# Designing a minibinder against a bacterial Fe2OG dioxygenase domain-containing protein

Our target is a bacterial Fe2OG dioxygenase domain-containing protein.

Target sequence: MPDAEVMLLRQLALPGPAEALLQQLIEQIAWRQEEIELWGKRYLQPRLIAWHGDVGRSYRYSGLALEPQPWTPLLQALRHAVETACGDVFNSVLLNYYRNGRDSMGMHSDDEPELGEQPLIASLSLGEPRNLIFKHKRISTLAPVQVPLPSGSLLLMKGDTQRYWKHGIAKSNRPLGPRVNLTFRQIL

Starting binder sequence: SEKERDEEFFRLAEEAIEEFEKTGDSEKFLNKFEDLKEKFGKSSEFLSNLPDFFLDVAEYFSYILPVEELKELARDMYNAMYNDWKKKNQ

Every structure here, and every effect of a mutation, is a computer prediction rather than a measurement.

## The third helix and its neighbours

We begin with Y63R. The binder's Tyr63 lies on helix 3, nestled against target Gly106, Met107, Ile133 and Gly168 through Ala170, while its backbone hydrogen-bonds to target Ser104. This variant is expected to be a much weaker binder than its parent, the starting design. No reliable complex emerges, but a flexible, charged arginine is plausibly a poor substitute for a flat ring on this mostly nonpolar surface.

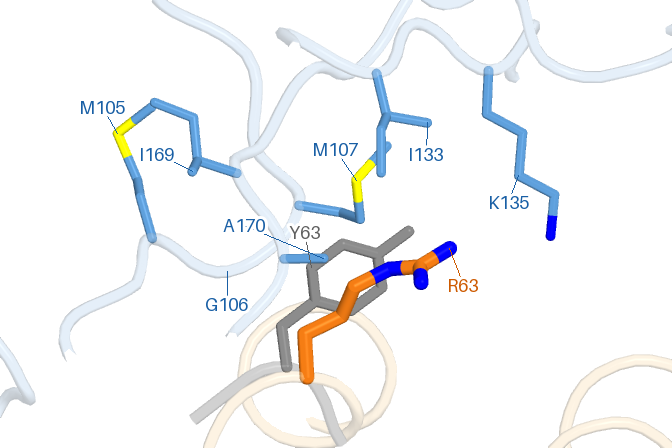
Y63R beside target Met107, Ile133, Ile169 and Ala170, with the old side chain in gray, the new one in orange and target residues in blue. Throughout, dashed lines are the polar contacts of just the one model drawn; only those that persist from model to model count as bonds in the text.

Next comes E59D+I64S, on the same helix. Glu59 touches target Met107 and forms salt bridges with Lys135 and Lys166; Ile64 rests against target Pro46, Ser104 and Met105. Again we expect much weaker binding, and the binder's placement is uncertain. Aspartate may be too short to reach the lysines, and serine gives up nonpolar bulk; either could be responsible.

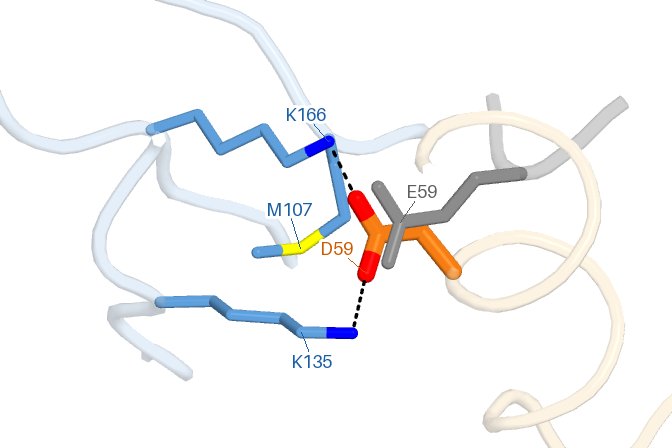
E59D with target Met107, Lys135 and Lys166.

Now consider F53K+A58M+A80E. Phe53 on helix 3 and Ala80 on helix 4 both touch target Trp39, while Ala58 has no consistent partner. The prediction is a stronger binder, and it becomes our parent. Lys53 only grazes Trp39 and Met58 stays out of contact, but Glu80 hydrogen-bonds to Trp39 and pairs with target Lys41, which loses its bridge to binder Glu72. Binder Val57 and Tyr60 also settle against target Leu38. The new polar contacts may help, though we cannot separate the three mutations.

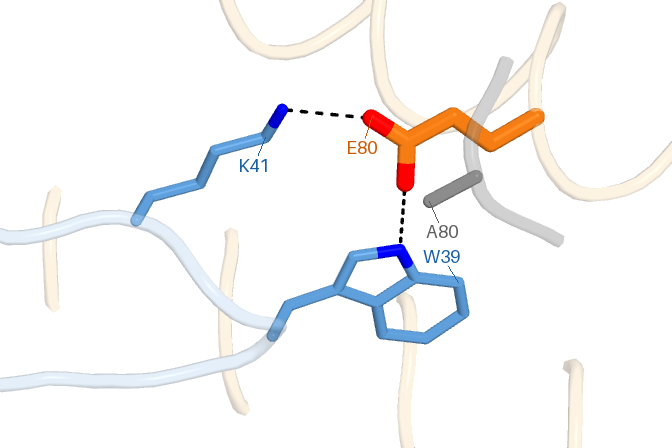
A80E with target Trp39 and Lys41.

Y63A+D76V replaces the nestled tyrosine along with Asp76, a helix 4 residue that now just brushes target Lys41. We expect this one to bind far more weakly, and it has no dependable docked structure. Losing the ring seems the likelier cause, since Asp76 makes so little contact.

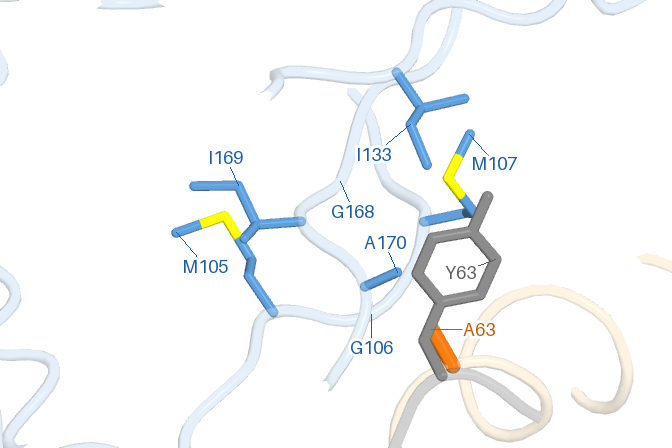
Y63A among target Met107, Ile133, Ile169 and Ala170.

In F54M+F61L, two helix 3 phenylalanines change. Phe54 touches target Trp39, and Phe61 lies across target Ile36, Leu38 and Tyr43. A stronger binder is expected, so we carry both mutations forward. Met54 keeps the tryptophan contact, and Leu61 keeps Leu38 and Tyr43 but leaves Ile36. Elsewhere, binder Glu27 gains a salt bridge to target Lys135, while Glu80 loses its bridge to Lys41. Perhaps less bulky nonpolar side chains let the helix seat more comfortably.

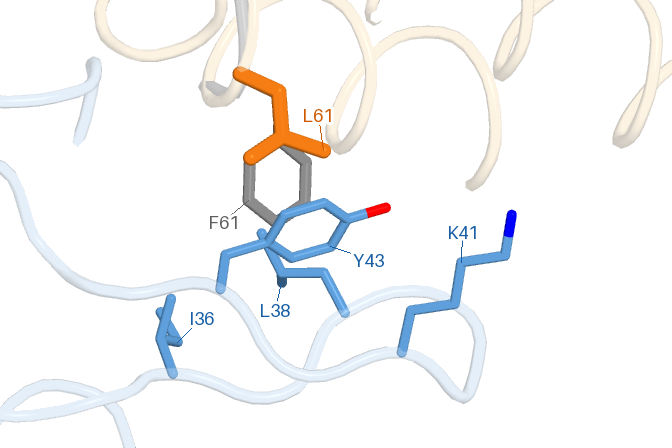
F61L with target Ile36, Leu38, Lys41 and Tyr43.

## The middle of the interface

M54I+L61F+Y63V alters the methionine beside target Trp39, the leucine on target Leu38 and Tyr43, and the tyrosine. This variant is expected to be a weaker binder. Ile54 and Phe61 keep their predecessors' partners. Val63 still touches target Gly106, Met107 and Ala170 but no longer reaches Ile133, Gly168 or Ile169, and binder Tyr60 loses its hydrogen bond to target Gln45. New backbone hydrogen bonds appear, apparently too little to make up for a partly emptied site.

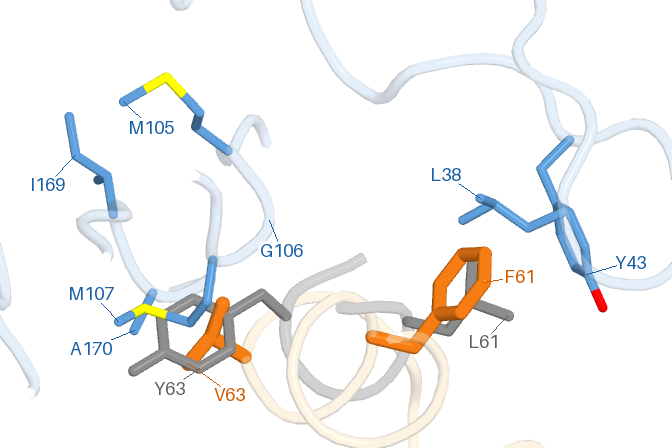
Y63V and L61F with target Leu38, Tyr43, Gly106, Met107 and Ala170.

What about E27H+V57R+Y63N? Besides the tyrosine, it changes Glu27 on helix 2, paired with target Lys135, and Val57, which leans on target Leu38 and Trp39. Predicted binding falls sharply, leaving no trustworthy arrangement to inspect. Each mutation has a possible cost: a lost ion pair, a charge on a greasy patch, and a small amide in place of a ring.

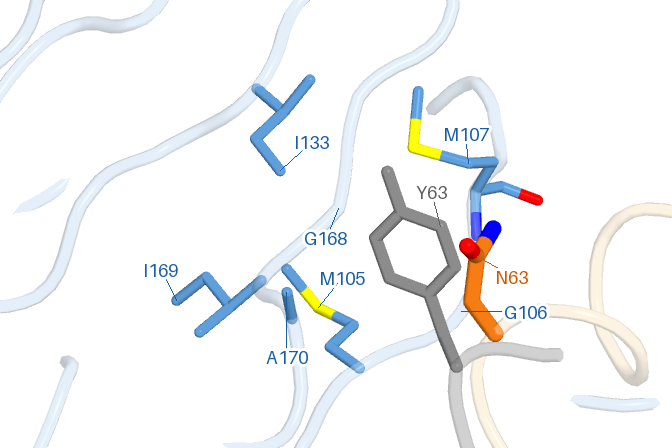
Y63N among target Met107, Ile133, Ile169 and Ala170.

Y63W, on its own, puts a larger aromatic where tyrosine lies between target residues 105–107 and 168–170. The expectation is a weaker binder. Tryptophan keeps most of the contacts, including the backbone hydrogen bond to target Ser104, but loses Met105, and binder Glu27 parts from target Lys135. I would infer that the site accommodates a ring but fits tyrosine's shape more closely.

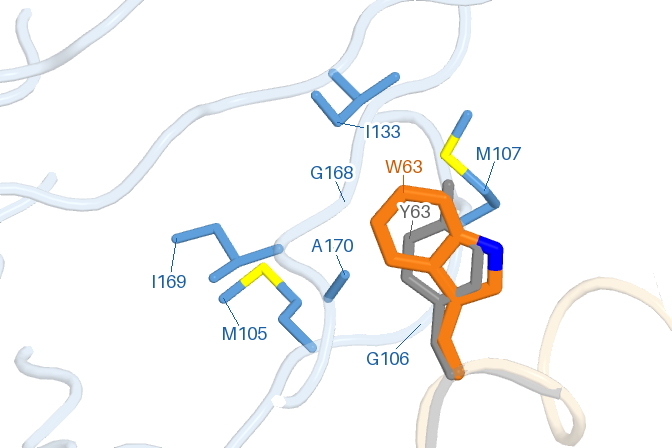
Y63W among target Met105, Gly106, Met107, Ile133 and Ala170.

We turn to V57L+I64L+L73Y. Val57 meets target Leu38 and Trp39. Ile64 touches target Pro46 and hydrogen-bonds through its backbone to Lys171, and Leu73, on helix 4, skims target Lys41 and Tyr43. Together these are expected to give a much weaker binder. The complex is too uncertain to show why, although extra bulk or different branching could spoil a close fit.

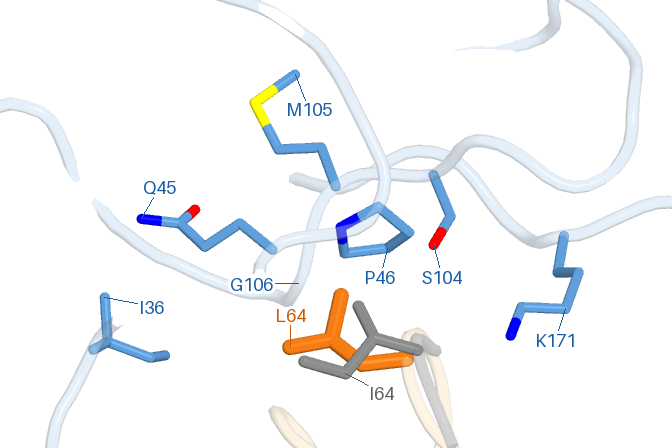
I64L near target Pro46, Ser104, Met105 and Lys171.

Y60H+L61Y changes adjacent residues. Tyr60 spans target Ile36, Leu38 and Gly106 and hydrogen-bonds to Gln45, while Leu61 sits on target Leu38 and Tyr43. Here we expect weaker binding. His60 keeps Gly106 and hydrogen-bonds to the backbone of target Met107, but gives up the rest. Tyr61 trades Tyr43 for Ile36, and binder Val57 comes away from target Leu38 and Trp39. The helix seems to sit less well on this nonpolar patch.

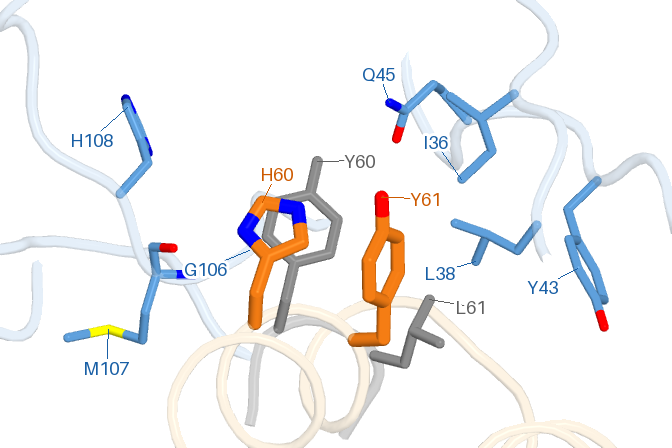
Y60H and L61Y with target Ile36, Leu38, Tyr43, Gln45, Gly106 and Met107.

In L30K+L61Q+N79D, only Leu61 has steady partners, target Leu38 and Tyr43; Leu30 is on helix 2 and Asn79 on helix 4. The result is expected to be a far weaker binder, and it cannot be placed convincingly. Glutamine's polar amide probably suits that patch poorly, though the other mutations might disturb the binder's own fold.

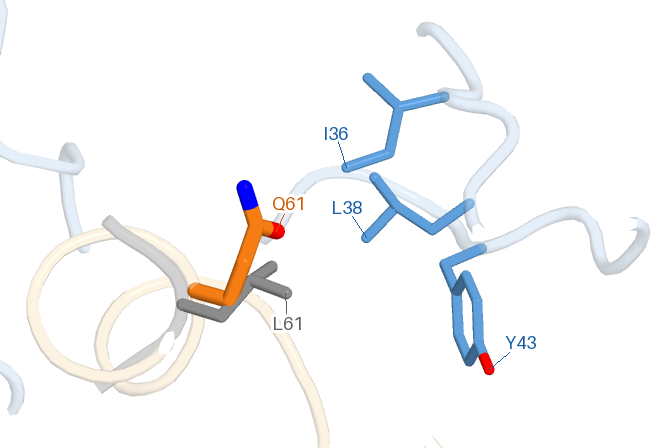
L61Q with target Ile36, Leu38 and Tyr43.

L61M+Y63F+E80A swaps that same leucine, removes the hydroxyl of Tyr63, and replaces the glutamate that hydrogen-bonds to target Trp39. We expect a much weaker binder. Met61 keeps its partners, Phe63 loses only target Gly106, and Ala80 scarcely reaches Trp39; binder Glu27 also loses its salt bridge. The missing polar groups may matter, but these modest shifts do not really explain so large a drop.

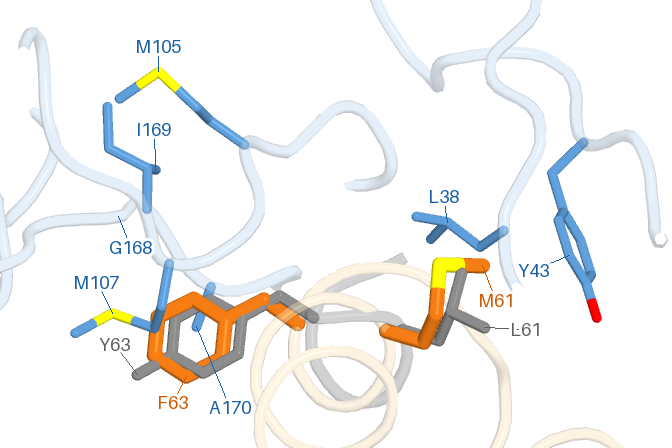
Y63F and L61M with target Leu38, Tyr43, Met107, Ile169 and Ala170.

Y60S+Y63D+L65F replaces both of these helix 3 tyrosines, which flank target Gly106, plus Leu65, a loop residue resting on target Tyr43. Binding is predicted to be far weaker, with no credible complex. Small polar residues would leave much of the nonpolar surface uncovered, although Phe65 may also contribute.

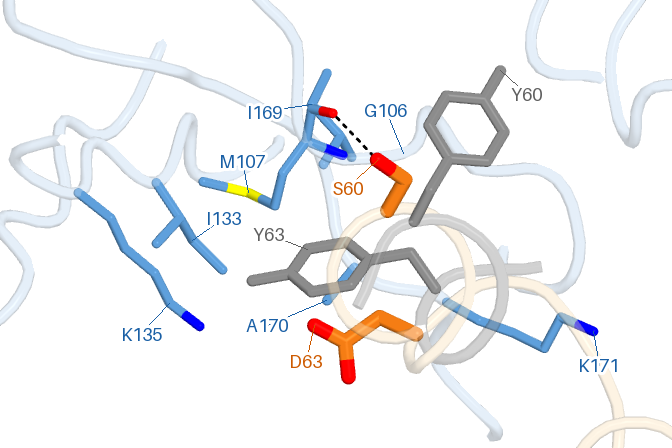
Y63D and Y60S with target Gly106, Met107, Ile133 and Ala170.

## Around the target's Trp39, Lys41 and Tyr43

Take the single mutation L73R, at the helix 4 leucine that only skims target Lys41 and Tyr43. This variant is expected to be a stronger binder and takes over as parent. Arginine lies along both residues and hydrogen-bonds to Tyr43. Its reach and polar tip apparently outweigh having a positive charge near Lys41. Binder Glu27 loses its bridge to target Lys135 here too, so that bridge looks dispensable.

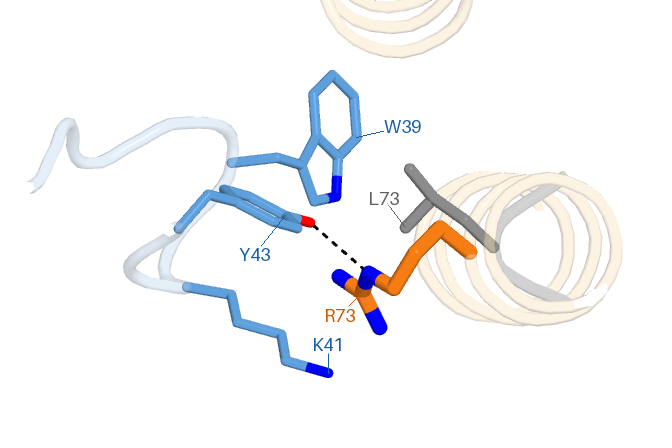
L73R with target Trp39, Lys41 and Tyr43.

M54F restores the original phenylalanine where methionine touches target Trp39. We expect an equally good binder, and the parent stays. Phe54 makes the same contact, and binder Lys53 joins it. Either nonpolar residue seems to serve, which hints that F61L drove the earlier gain, though the background has since changed.

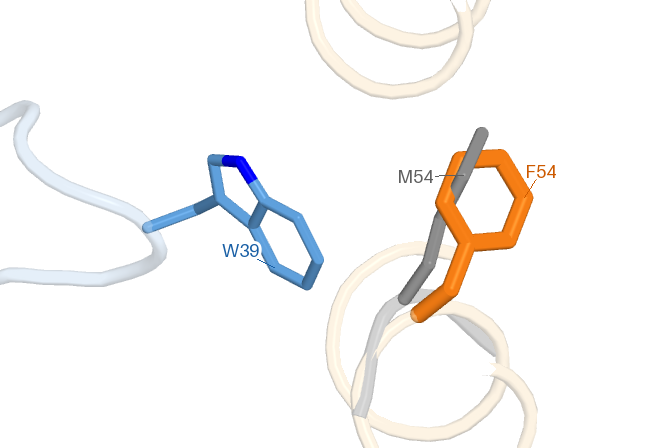
M54F beside target Trp39.

R73M replaces the arginine lying on target Lys41 and Tyr43 with an uncharged chain. A weaker binder is the prediction. Met73 touches Lys41 and Trp39 but leaves Tyr43, and binder Leu50 loses its contact with Trp39. Binder Asp76 gains a salt bridge to Lys41, evidently without compensating. Since both leucine and methionine trail arginine, its hold on Tyr43 is probably what counts.

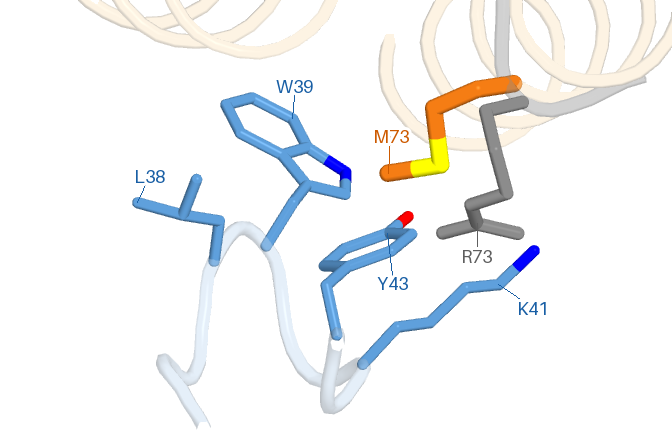
R73M with target Leu38, Trp39, Lys41 and Tyr43.

E38D+M54F combines the swap beside target Trp39 with a shortening of binder Glu38, a helix 2 residue without a steady partner. Expected binding is essentially unchanged, so we keep the parent. Phe54 again meets Trp39, and Asp38 just grazes target Ser140, probably too lightly to matter. The backbone hydrogen bond to target Lys171 shifts from binder Ile64 to Leu65.

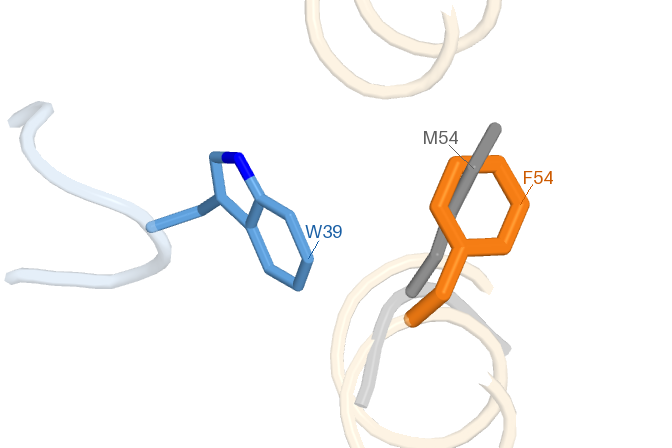
M54F next to target Trp39.

L65F enlarges the loop leucine that rests on target Tyr43. We expect this to be a much weaker binder. Phe65 still touches Tyr43, and the backbone hydrogen bond to target Lys171 moves from binder Ile64 to Tyr63. The ring may crowd the end of the helix, but the contacts alone do not account for the size of the loss.

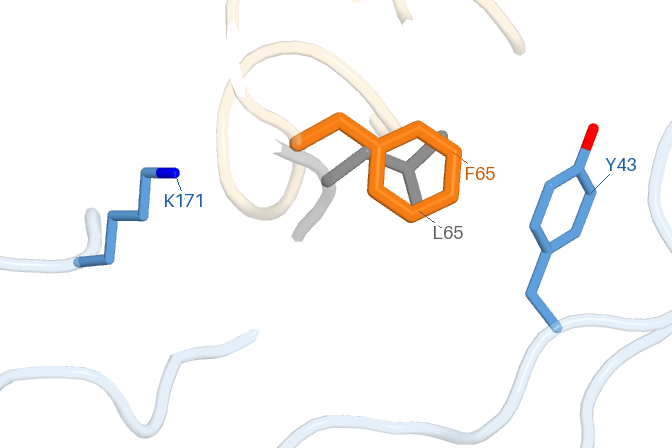
L65F with target Tyr43 and Lys171.

## What this target wants

Our best design carries F53K+F54M+A58M+F61L+L73R+A80E. It is expected to be a much stronger binder than the starting design, and its interface is modelled with confidence.

Final binder sequence: SEKERDEEFFRLAEEAIEEFEKTGDSEKFLNKFEDLKEKFGKSSEFLSNLPDKMLDVMEYLSYILPVEELKERARDMYNEMYNDWKKKNQ

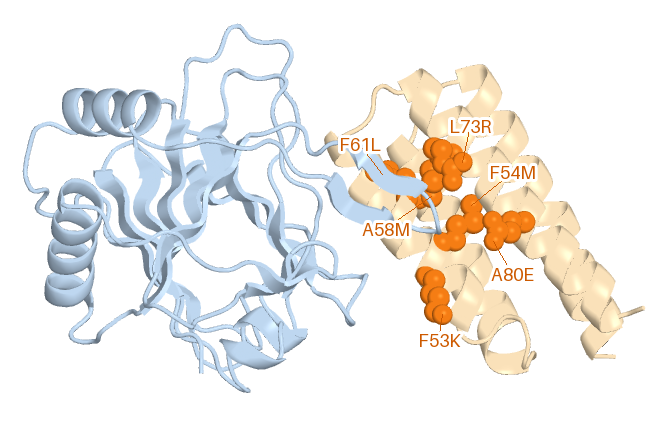
The final complex, with the target in pale blue, the binder in pale orange and side chains that differ from the start as orange spheres.

The predictions favor an interface built on helix 3, with tyrosine at binder position 63 against target residues 105–107, Ile133 and 168–170. Every variant replacing it fares worse, although only arginine and tryptophan are tested alone. They also favor keeping Tyr60 for target Ile36, Leu38 and Gln45, Glu59 for target Lys135 and Lys166, and Ile64 for target Pro46 and Lys171, though that evidence comes from combined mutations.

Along target Leu38, Trp39 and Tyr43, the preference is for moderately sized nonpolar side chains: Val57, Leu61 and Leu65 on the binder, with methionine or phenylalanine at 54. On helix 4, the predictions favor polar tips that can hydrogen-bond to the target's aromatic residues: Arg73 to Tyr43 and, less certainly, Glu80 to Trp39.

They argue against putting charged or small polar residues on the nonpolar centre, enlarging the ring at 63, or adding one at 65. And a salt bridge gained at the rim is no guarantee of stronger predicted binding.